The target is a DUF721 domain-containing protein from Schleiferiaceae, possibly a single domain of a longer chain. Its site is a largely helical surface that mixes hydrophobic and charged side chains.

Target sequence: MKRKNELSLGEVLQLLKKKYGWGDKMMEVAAKNAWYRILGPVAQNHTINISYERQTLTIHLNSSVLREELWMYKEKLIKAINEEIGQEEIVVKNIVLL

The starting design is an antibody Fv: VH: EVQLVQSGAEVKKPGESLKISCKASGYISEYDLIGWVRQMPGKGLEWMGIIDPYYSDTRYSPSFQGQVTISADKSISTAYLQWSSLKASDTAMYYCARKNLFGRYFEYWGQGTLVTVSS VL: DIQMTQSPSSLSASVGDRVTITCQASQDIDIYVNWYQQKPGKAPKLLIYDANKLQTGVPSRFSGSGSGTDFTLTISSLQPEDIATYYCQQQLLMYKATFGQGTKVEIK

Computed backbone of the complex, before any changes:
């Protein structure tokens, strides 16, 4: 449990976001990093391209098998990505798997 | 540290039913899957099937489809393997194993449940 | 179904020897091979995942390599506690798995 006057990285980022706003670039970086942290080597080996716009993470995969399996678990993947980012506000609302 | 604790050894006769359990210590999250593996005496490991306890979504190896029932009760972090009518050929060691949904490996294994079916 | 063929089925080697176990998949499974160690009377234990990643707590003398259809587990310097049966296992799909037949390793 944190002391009353201490802030986590997530809390600091939230205060900066409130004061200055997160730009699309900051959200993009956080979402991409979360994707790679959650999937690990699977993401490293199969991600052709990944982009972020309007709370949508678009991931181009070089494996049709992986695309189909992740599509079945799209909602769990979205939730896992937002949990990994650690913000109170939703950073990723939707995922497009190509 | 995650542990999987399986129910104790069973001695049964052909035709009897049986349900064995695999209890996970700690919280089972919506990202956890539980698989079952058979090892016949002196033989290798055979994957039987897997369950997503959160959504009760179960998948079976073709060799075991219709031969066993895999189920779970997420409220007590427990998965089950069940036979309606045991055969002598069901004599084996049965392991449960746990994986993360997004991983592709079984990181945690139960201690095994020996099932002996003899007339 | 994807078949996994291990070689050899058994081997006997001296302490300090380099040991190599191979596994061949019936189709391209990319890097999705794991290696498990099963000591007599014990449950299997994960050693290597995703072809070449060492599981936490596993000694560095264990290593894995390969992609596609051909995979290798190597023990650089065999130790007495490495007496076990070793299994490769594919998981190309998140919900499916296939084990190889196993390789029994003994000390001379």
């Amino acid at each position: 449990m944190k002391r009353k006057n201490e802030l986590s990285l997530g809390e600091v980022l939230q205060l900066l976001k409130k004061k200055y706003g997160w730009g699309d670039k900051m959200m993009e970086v956080a979402a991409k990093n979360a994707w790679y942290r959650i999937l690990g080597p699977v993401a490293q080996n199969h991600t052709i391209n990944i982009s972020y716009e309007r709370q949508t993470l678009t991931i181009h995969l070089n494996s049709s098998v992986l695309r189909e399996e992740l599509w079945m678990y799209k909602e769990k993947l979205i939730k896992a990505i937002n949990e990994e980012i650690g913000q109170e506000e939703i950073v990723v609302k939707n995922i497009v798997l190509l | 540290e995650v542990q999987l604790v399986q129910s104790g050894a069973e001695v049964k006769k052909p035709g009897e039913s049986l349900k064995i359990s695999c209890k996970a210590s700690g919280y089972i999250s919506e990202y956890d899957l539980i698989g079952w593996v058979r090892q016949m005496p002196g033989k290798g490991l055979e994957w039987m099937g897997i369950i997503d306890p959160y959504y009760s979504d179960t998948r079976y190896s073709p060799s075991f489809q219709g031969q066993v029932t895999i189920s779970a009760d997420k409220s007590i972090s427990t998965a089950y393997l069940q036979w309606s009518s045991l055969k002598a050929s069901d004599t084996a060691m049965y392991y449960c194993a746990r994986k993360n949904l997004f991983g592709r490996y079984f990181e945690y294994w139960g201690q095994g449940t020996l099932v002996t079916v003899s007339s | 179904d994807i078949q996994m063929t291990q070689s050899p089925s058994s081997l006997s080697a001296s302490v300090g020897d380099r040991v190599t176990i191979t596994c061949q998949a019936s189709q391209d499974i990319d890097i999705y091979v794991n290696w498990y160690q099963q000591k007599p009377g014990k449950a299997p234990k994960l050693l290597i995942y995703d072809a070449n990643k060492l599981q936490t707590g596993v000694p560095s003398r264990f290593s894995g390599s390969g992609s596609g259809t051909d995979f290798t587990l190597t023990i650089s310097s065999l130790q007495p506690e490495d007496i076990a049966t070793y299994y490769c296992q594919q998981q190309l799909l998140m919900y499916k798995a296939t084990f190889g037949q196993g390789t029994k390793v003994e000390i001379k």

All structures and binding outcomes here are computed predictions, not measurements. Numbering runs sequentially along each chain. Antibody residues carry VH or VL, and unprefixed residues belong to the target. Each candidate is built from, and compared with, the best so far, called the working design.

The first candidate combines VH Y31E, VH L101P and VL Y95F. VH Y31 lies against K76 and hydrogen-bonds to E83 and the A80 backbone, VH L101 touches Y73 and K76, and VL Y95 touches Y73. Predicted affinity declines, and no reliable pose emerges. Glutamate may repel E83, and proline may distort CDR-H3.

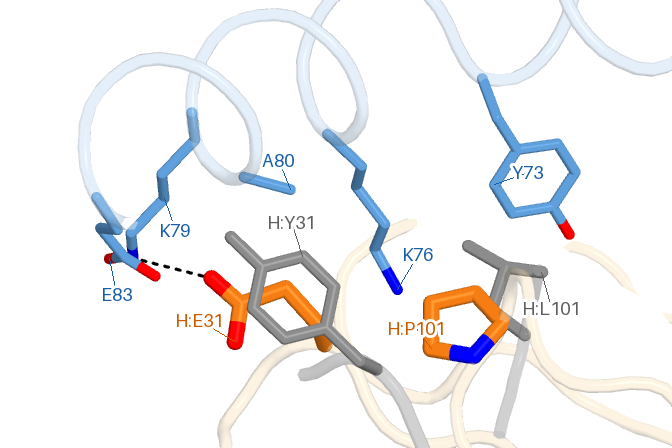
VH Y31E and VH L101P near Y73, K76 and E83, with old side chains gray, new ones orange and target residues blue. Here and below, any dashes link polar atoms that lie close in one sampled model; some don't hold up in repeat predictions, and the text doesn't count them.

Next come VL M94R and VL Y95W in CDR-L3. The methionine rests on E69, L70 and Y73, its backbone hydrogen-bonded to E69, while the tyrosine contacts Y73. The mutations compromise predicted affinity and leave the pose uncertain. Both add bulk beside Y73, so crowding is plausible.

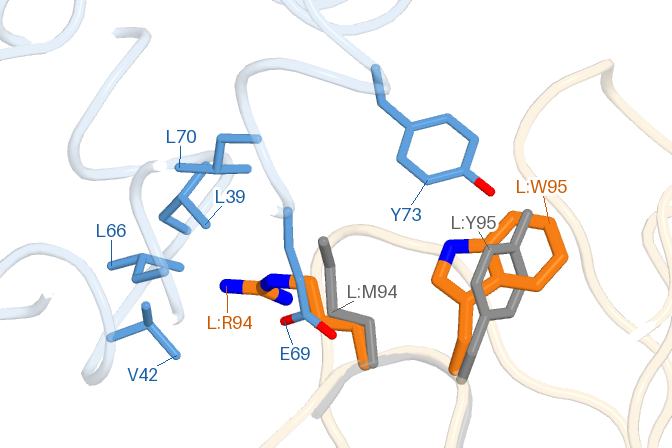
VL M94R and VL Y95W, overlaid on the earlier design's pose, near E69, L70 and Y73.

VH F102Y is paired with VL I31K and VL L93S. VH F102 nestles among I38, L39, L70, K76 and L77, VL I31 grazes N45, and VL L93 leans on E69. The binder is expected to bind far less avidly, and cannot be placed with confidence. Burying a hydroxyl in a mostly hydrophobic pocket could be costly, though the VL mutations may contribute.

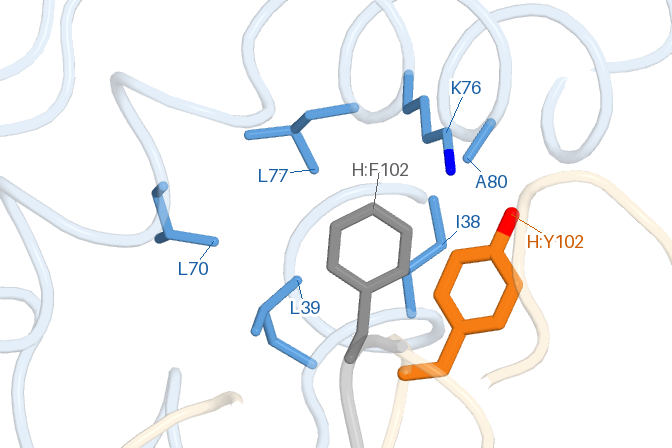
VH F102Y, overlaid on the earlier design's pose, among I38, L39, L70 and L77.

VH Y31G removes the ring beside K76, A80 and E83, while VH R104I replaces a salt-bridge partner of E69. The prediction is a decline, without a dependable pose. Glycine cannot supply tyrosine's packing or hydroxyl, which may explain the loss.

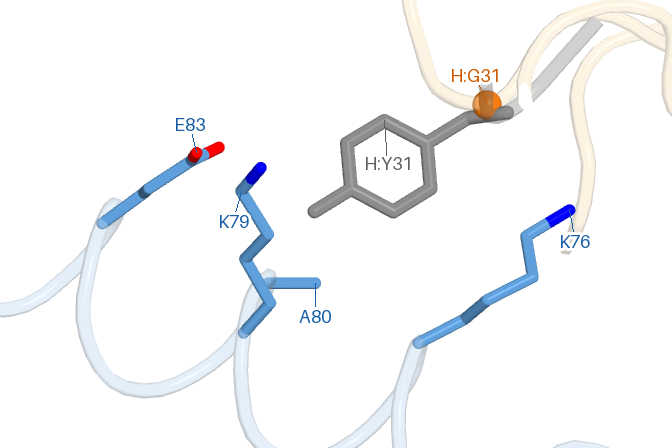
VH Y31G beside K76, A80 and E83.

In CDR-H2, VH D52T, VH Y55S and VH R59G change together. The aspartate forms a salt bridge with K76, the tyrosine lies against that lysine, and the arginine has no lasting contact. These mutations weaken predicted binding, and the pose is unresolved. Losing a negative charge beside K76 is a likely cause.

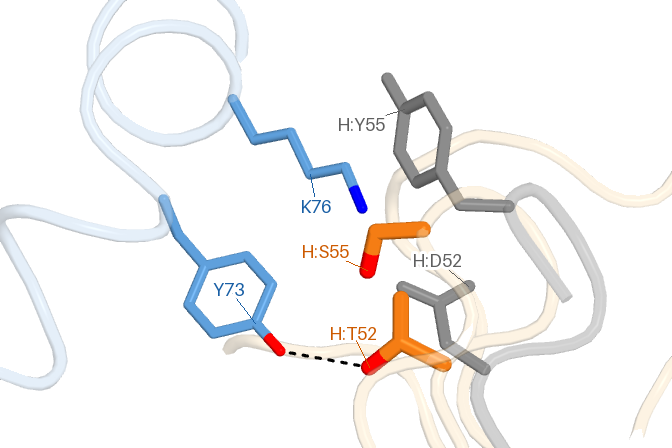
VH D52T and VH Y55S near Y73 and K76.

VH Y55D, VL L93Y and VL M94K replace residues that touch K76, E69 and the E69/L70/Y73 patch, respectively. The binder is expected to bind much as before. VH D55 forms a salt bridge with K76, VL Y93 reaches V65, and VL K94 keeps the backbone hydrogen bond but loses L70. Gains and losses may cancel, and the starting design stays.

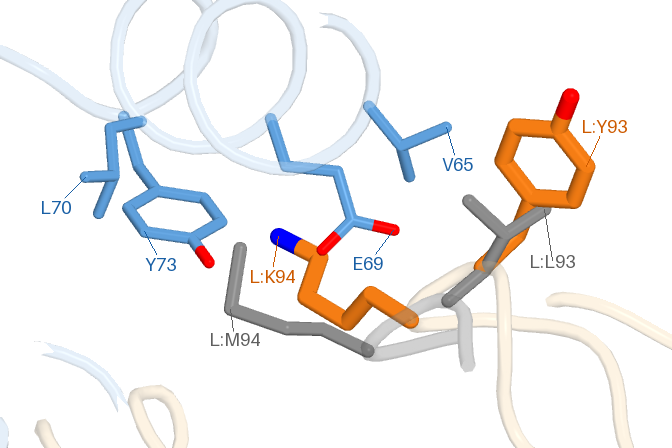
VL M94K and VL L93Y near V65, E69, L70 and Y73.

Another candidate carries VH L101W, VL Y32I and VL Y95K. VH L101 and VL Y95 both meet Y73, while VL Y32 touches V42 and hydrogen-bonds to H46. Modelled affinity falls, with no trustworthy pose. Tryptophan may be too large, and isoleucine cannot make the bond to H46.

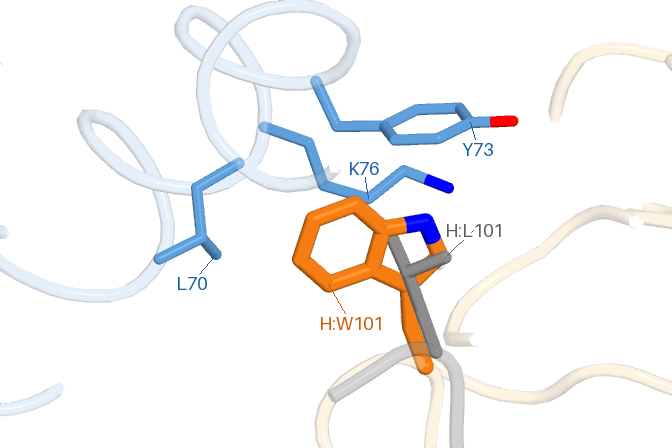
VH L101W near L70, Y73 and K76.

VH Y55D returns alongside VL K53S, changing the tyrosine against K76 and a CDR-L2 lysine against P41. The pair greatly boosts predicted affinity and becomes the working design. Both new residues only brush those partners, and VL D50 now settles against P41. The contacts hardly explain so large a gain, although shifting charge toward negative may suit a site bearing K76 and K79.

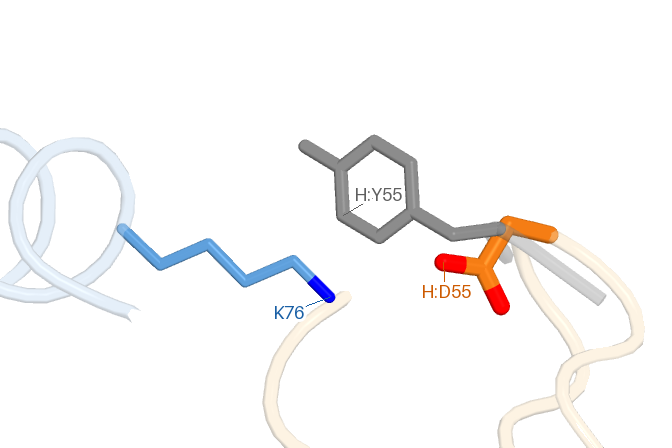
VH Y55D beside K76.

VL L92P and VL Y95F alter a leucine that skims V65 and E69 and the tyrosine against Y73. The binder is predicted to bind less avidly. Proline only skims E69, and phenylalanine has no persistent contact. Proline may reshape the loop, or VL 95 may need a polar tip.

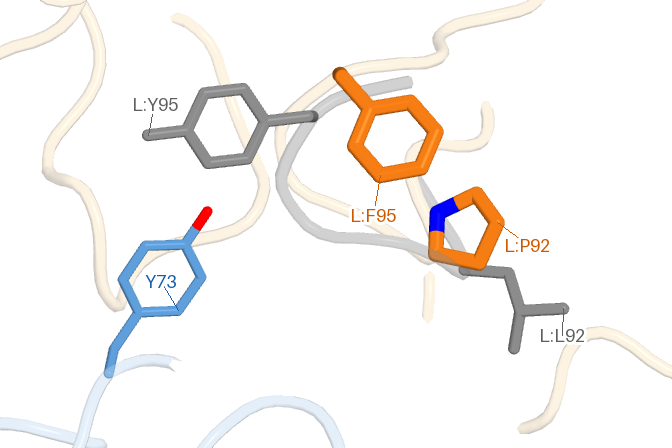
VL L92P and VL Y95F near Y73.

VH Y54D and VH G103K change positions without stable contacts, while VL D30T replaces a hydrogen-bond partner of H46. Predicted affinity improves, and all three are carried forward. VH D54 forms a salt bridge with K76, VH K103 hydrogen-bonds to the backbone of R37 and I38, and VL T30 rests on H46. VL I31 also gains P41. Recruiting idle positions probably helps, since lysine's long reach and amino group suit exposed backbone carbonyls.

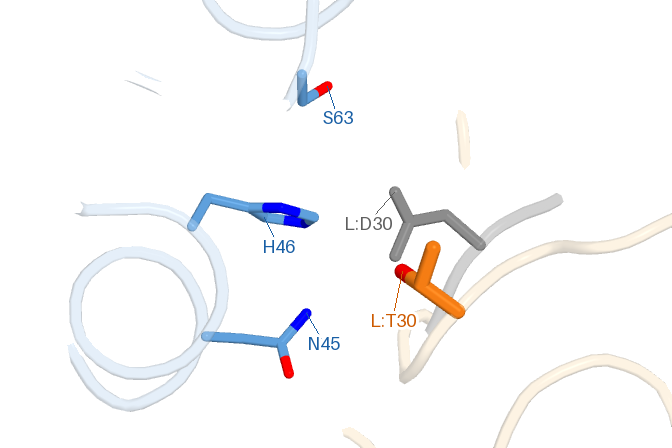
VL D30T near N45, H46 and S63.

The next mutations are VH E30Y, VL Y32M and VL D50M. VH E30 forms a salt bridge with K79 and a backbone hydrogen bond to K76, but sits near the like-charged E83. VL Y32 contacts V42 and H46, and VL D50 contacts P41. Predicted affinity is essentially spared, and the working design stands. VH Y30 lies on K76 and K79, while the methionines retain V42 and P41. Packing and relief from repulsion may offset the lost polar bonds.

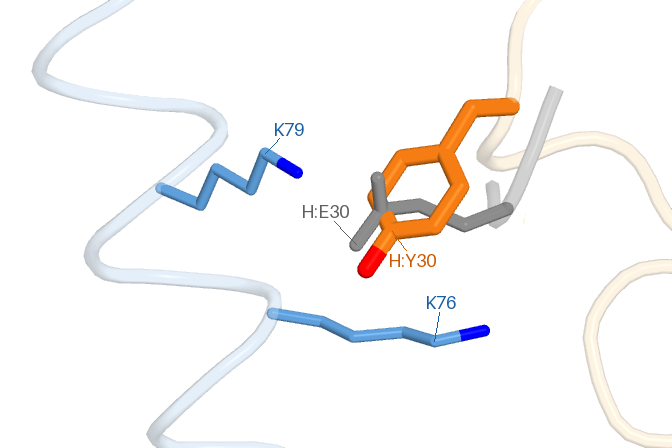
VH E30Y beside K76 and K79.

VH Y31N, VH L101F and VL I31L replace residues contacting K76/A80/E83, Y73/K76 and P41/N45, respectively. Binding is expected to be far weaker. Asparagine scarcely reaches the tyrosine's partners, phenylalanine keeps the leucine's, and VL L31 loses P41. K76 gains a salt bridge from VH D55 but loses its bonds to VH D54 and VH E30. Shortening VH 31 is the leading suspect, consistent with the earlier replacements there.

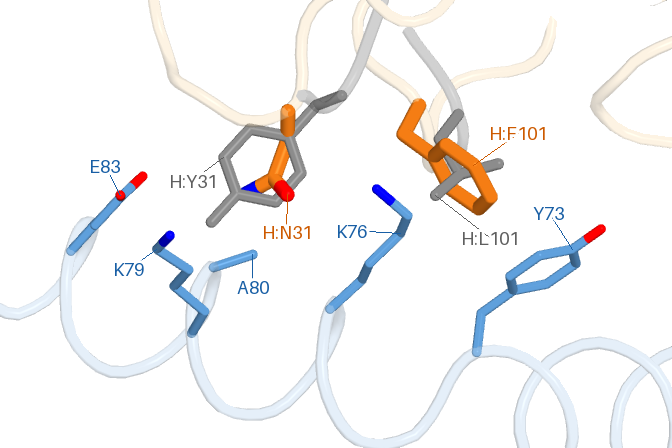
VH Y31N and VH L101F near Y73, K76, A80 and E83.

VH E30Q neutralizes the partner of K79, and VH F102T shrinks the residue among I38, L70, K76 and L77. Computed affinity drops steeply, and no convincing pose remains. Because VH E30 was replaced earlier without a net loss, the underfilled pocket seems the likelier cause.

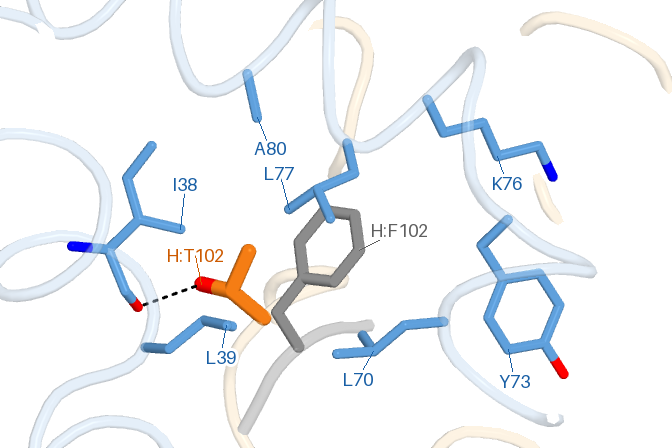
VH F102T among I38, L39, L70 and L77.

VH R104M and VL Y95R change the salt-bridge partner of E69 and a tyrosine that by now both touches and hydrogen-bonds to Y73. The mutations raise predicted affinity, and both join the working design. VL R95 preserves both interactions, and VH M104 lightly touches V42 and L66. VH F102 gains Y73, and VL L92 gains V65. The salt bridge appears dispensable, and arginine's flat, hydrogen-bonding tip may suit Y73 better than the lysine tried earlier.

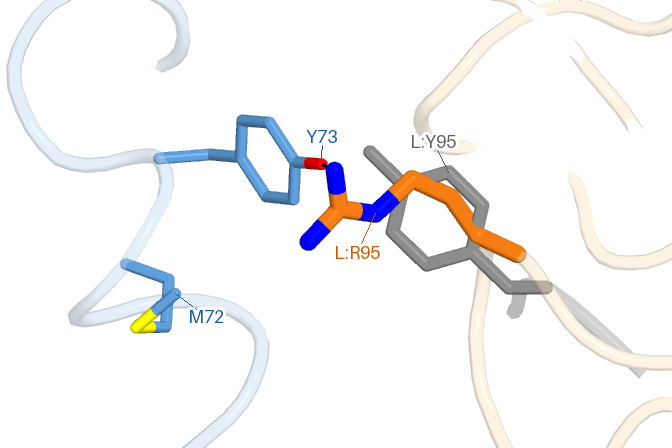
VL Y95R beside M72 and Y73.

VL M94Y and VL R95Y replace the methionine on E69, L70 and Y73 and the arginine bonded to Y73. The binder is predicted to bind far less avidly, so the working design is kept. VL Y94 retains Y73 and the backbone hydrogen bond but stops packing against E69 and L70, while VL Y95 shifts to M72. Tyrosine served at VL 95 before, so a rigid ring at VL 94 may be what displaces the loop.

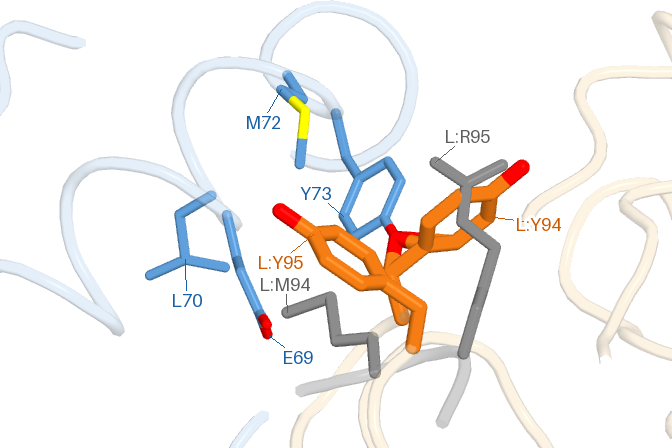
VL M94Y and VL R95Y near E69, L70, M72 and Y73.

The best design overall carries VH Y54D, VH Y55D, VH G103K, VH R104M, VL D30T, VL K53S and VL Y95R. Its modelled interface is confident, and its predicted binding is far stronger than at the start.

Final sequence: VH: EVQLVQSGAEVKKPGESLKISCKASGYISEYDLIGWVRQMPGKGLEWMGIIDPDDSDTRYSPSFQGQVTISADKSISTAYLQWSSLKASDTAMYYCARKNLFKMYFEYWGQGTLVTVSS VL: DIQMTQSPSSLSASVGDRVTITCQASQDITIYVNWYQQKPGKAPKLLIYDANSLQTGVPSRFSGSGSGTDFTLTISSLQPEDIATYYCQQQLLMRKATFGQGTKVEIK

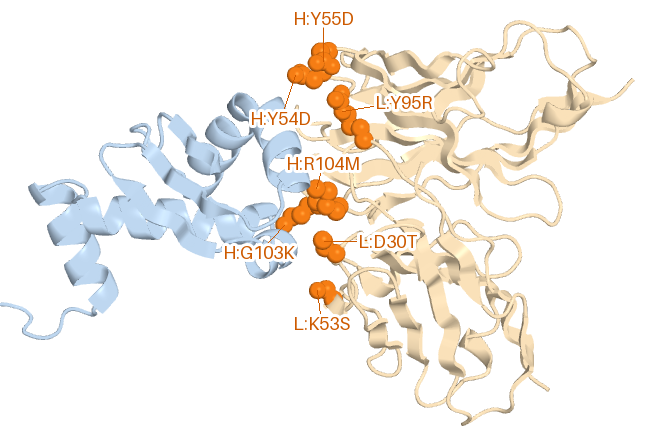
The final complex, with the target pale blue, the binder pale orange and side chains that differ from the start as orange spheres.

No mutation was tested alone, so individual preferences remain inferences. The predictions favor phenylalanine at VH 102 for the pocket of I38, L39, L70 and L77, tyrosine at VH 31 for A80 and E83, and leucine at VH 101 against Y73. They favor CDR-H2 aspartates around K76 and lysine at VH 103 for the R37 and I38 backbone. In CDR-L3, they favor flexible methionine at VL 94 and a hydrogen-bonding partner for Y73, preferably arginine, at VL 95. VL T30, VL I31 and VL Y32 cover the edge from P41 to H46, while salt bridges to E69 and K79 look replaceable. The predictions argue against shrinking VH 31, making VH 102 polar, adding bulky rings at VH 101 or VL 94, and placing proline at VH 101 or VL 92.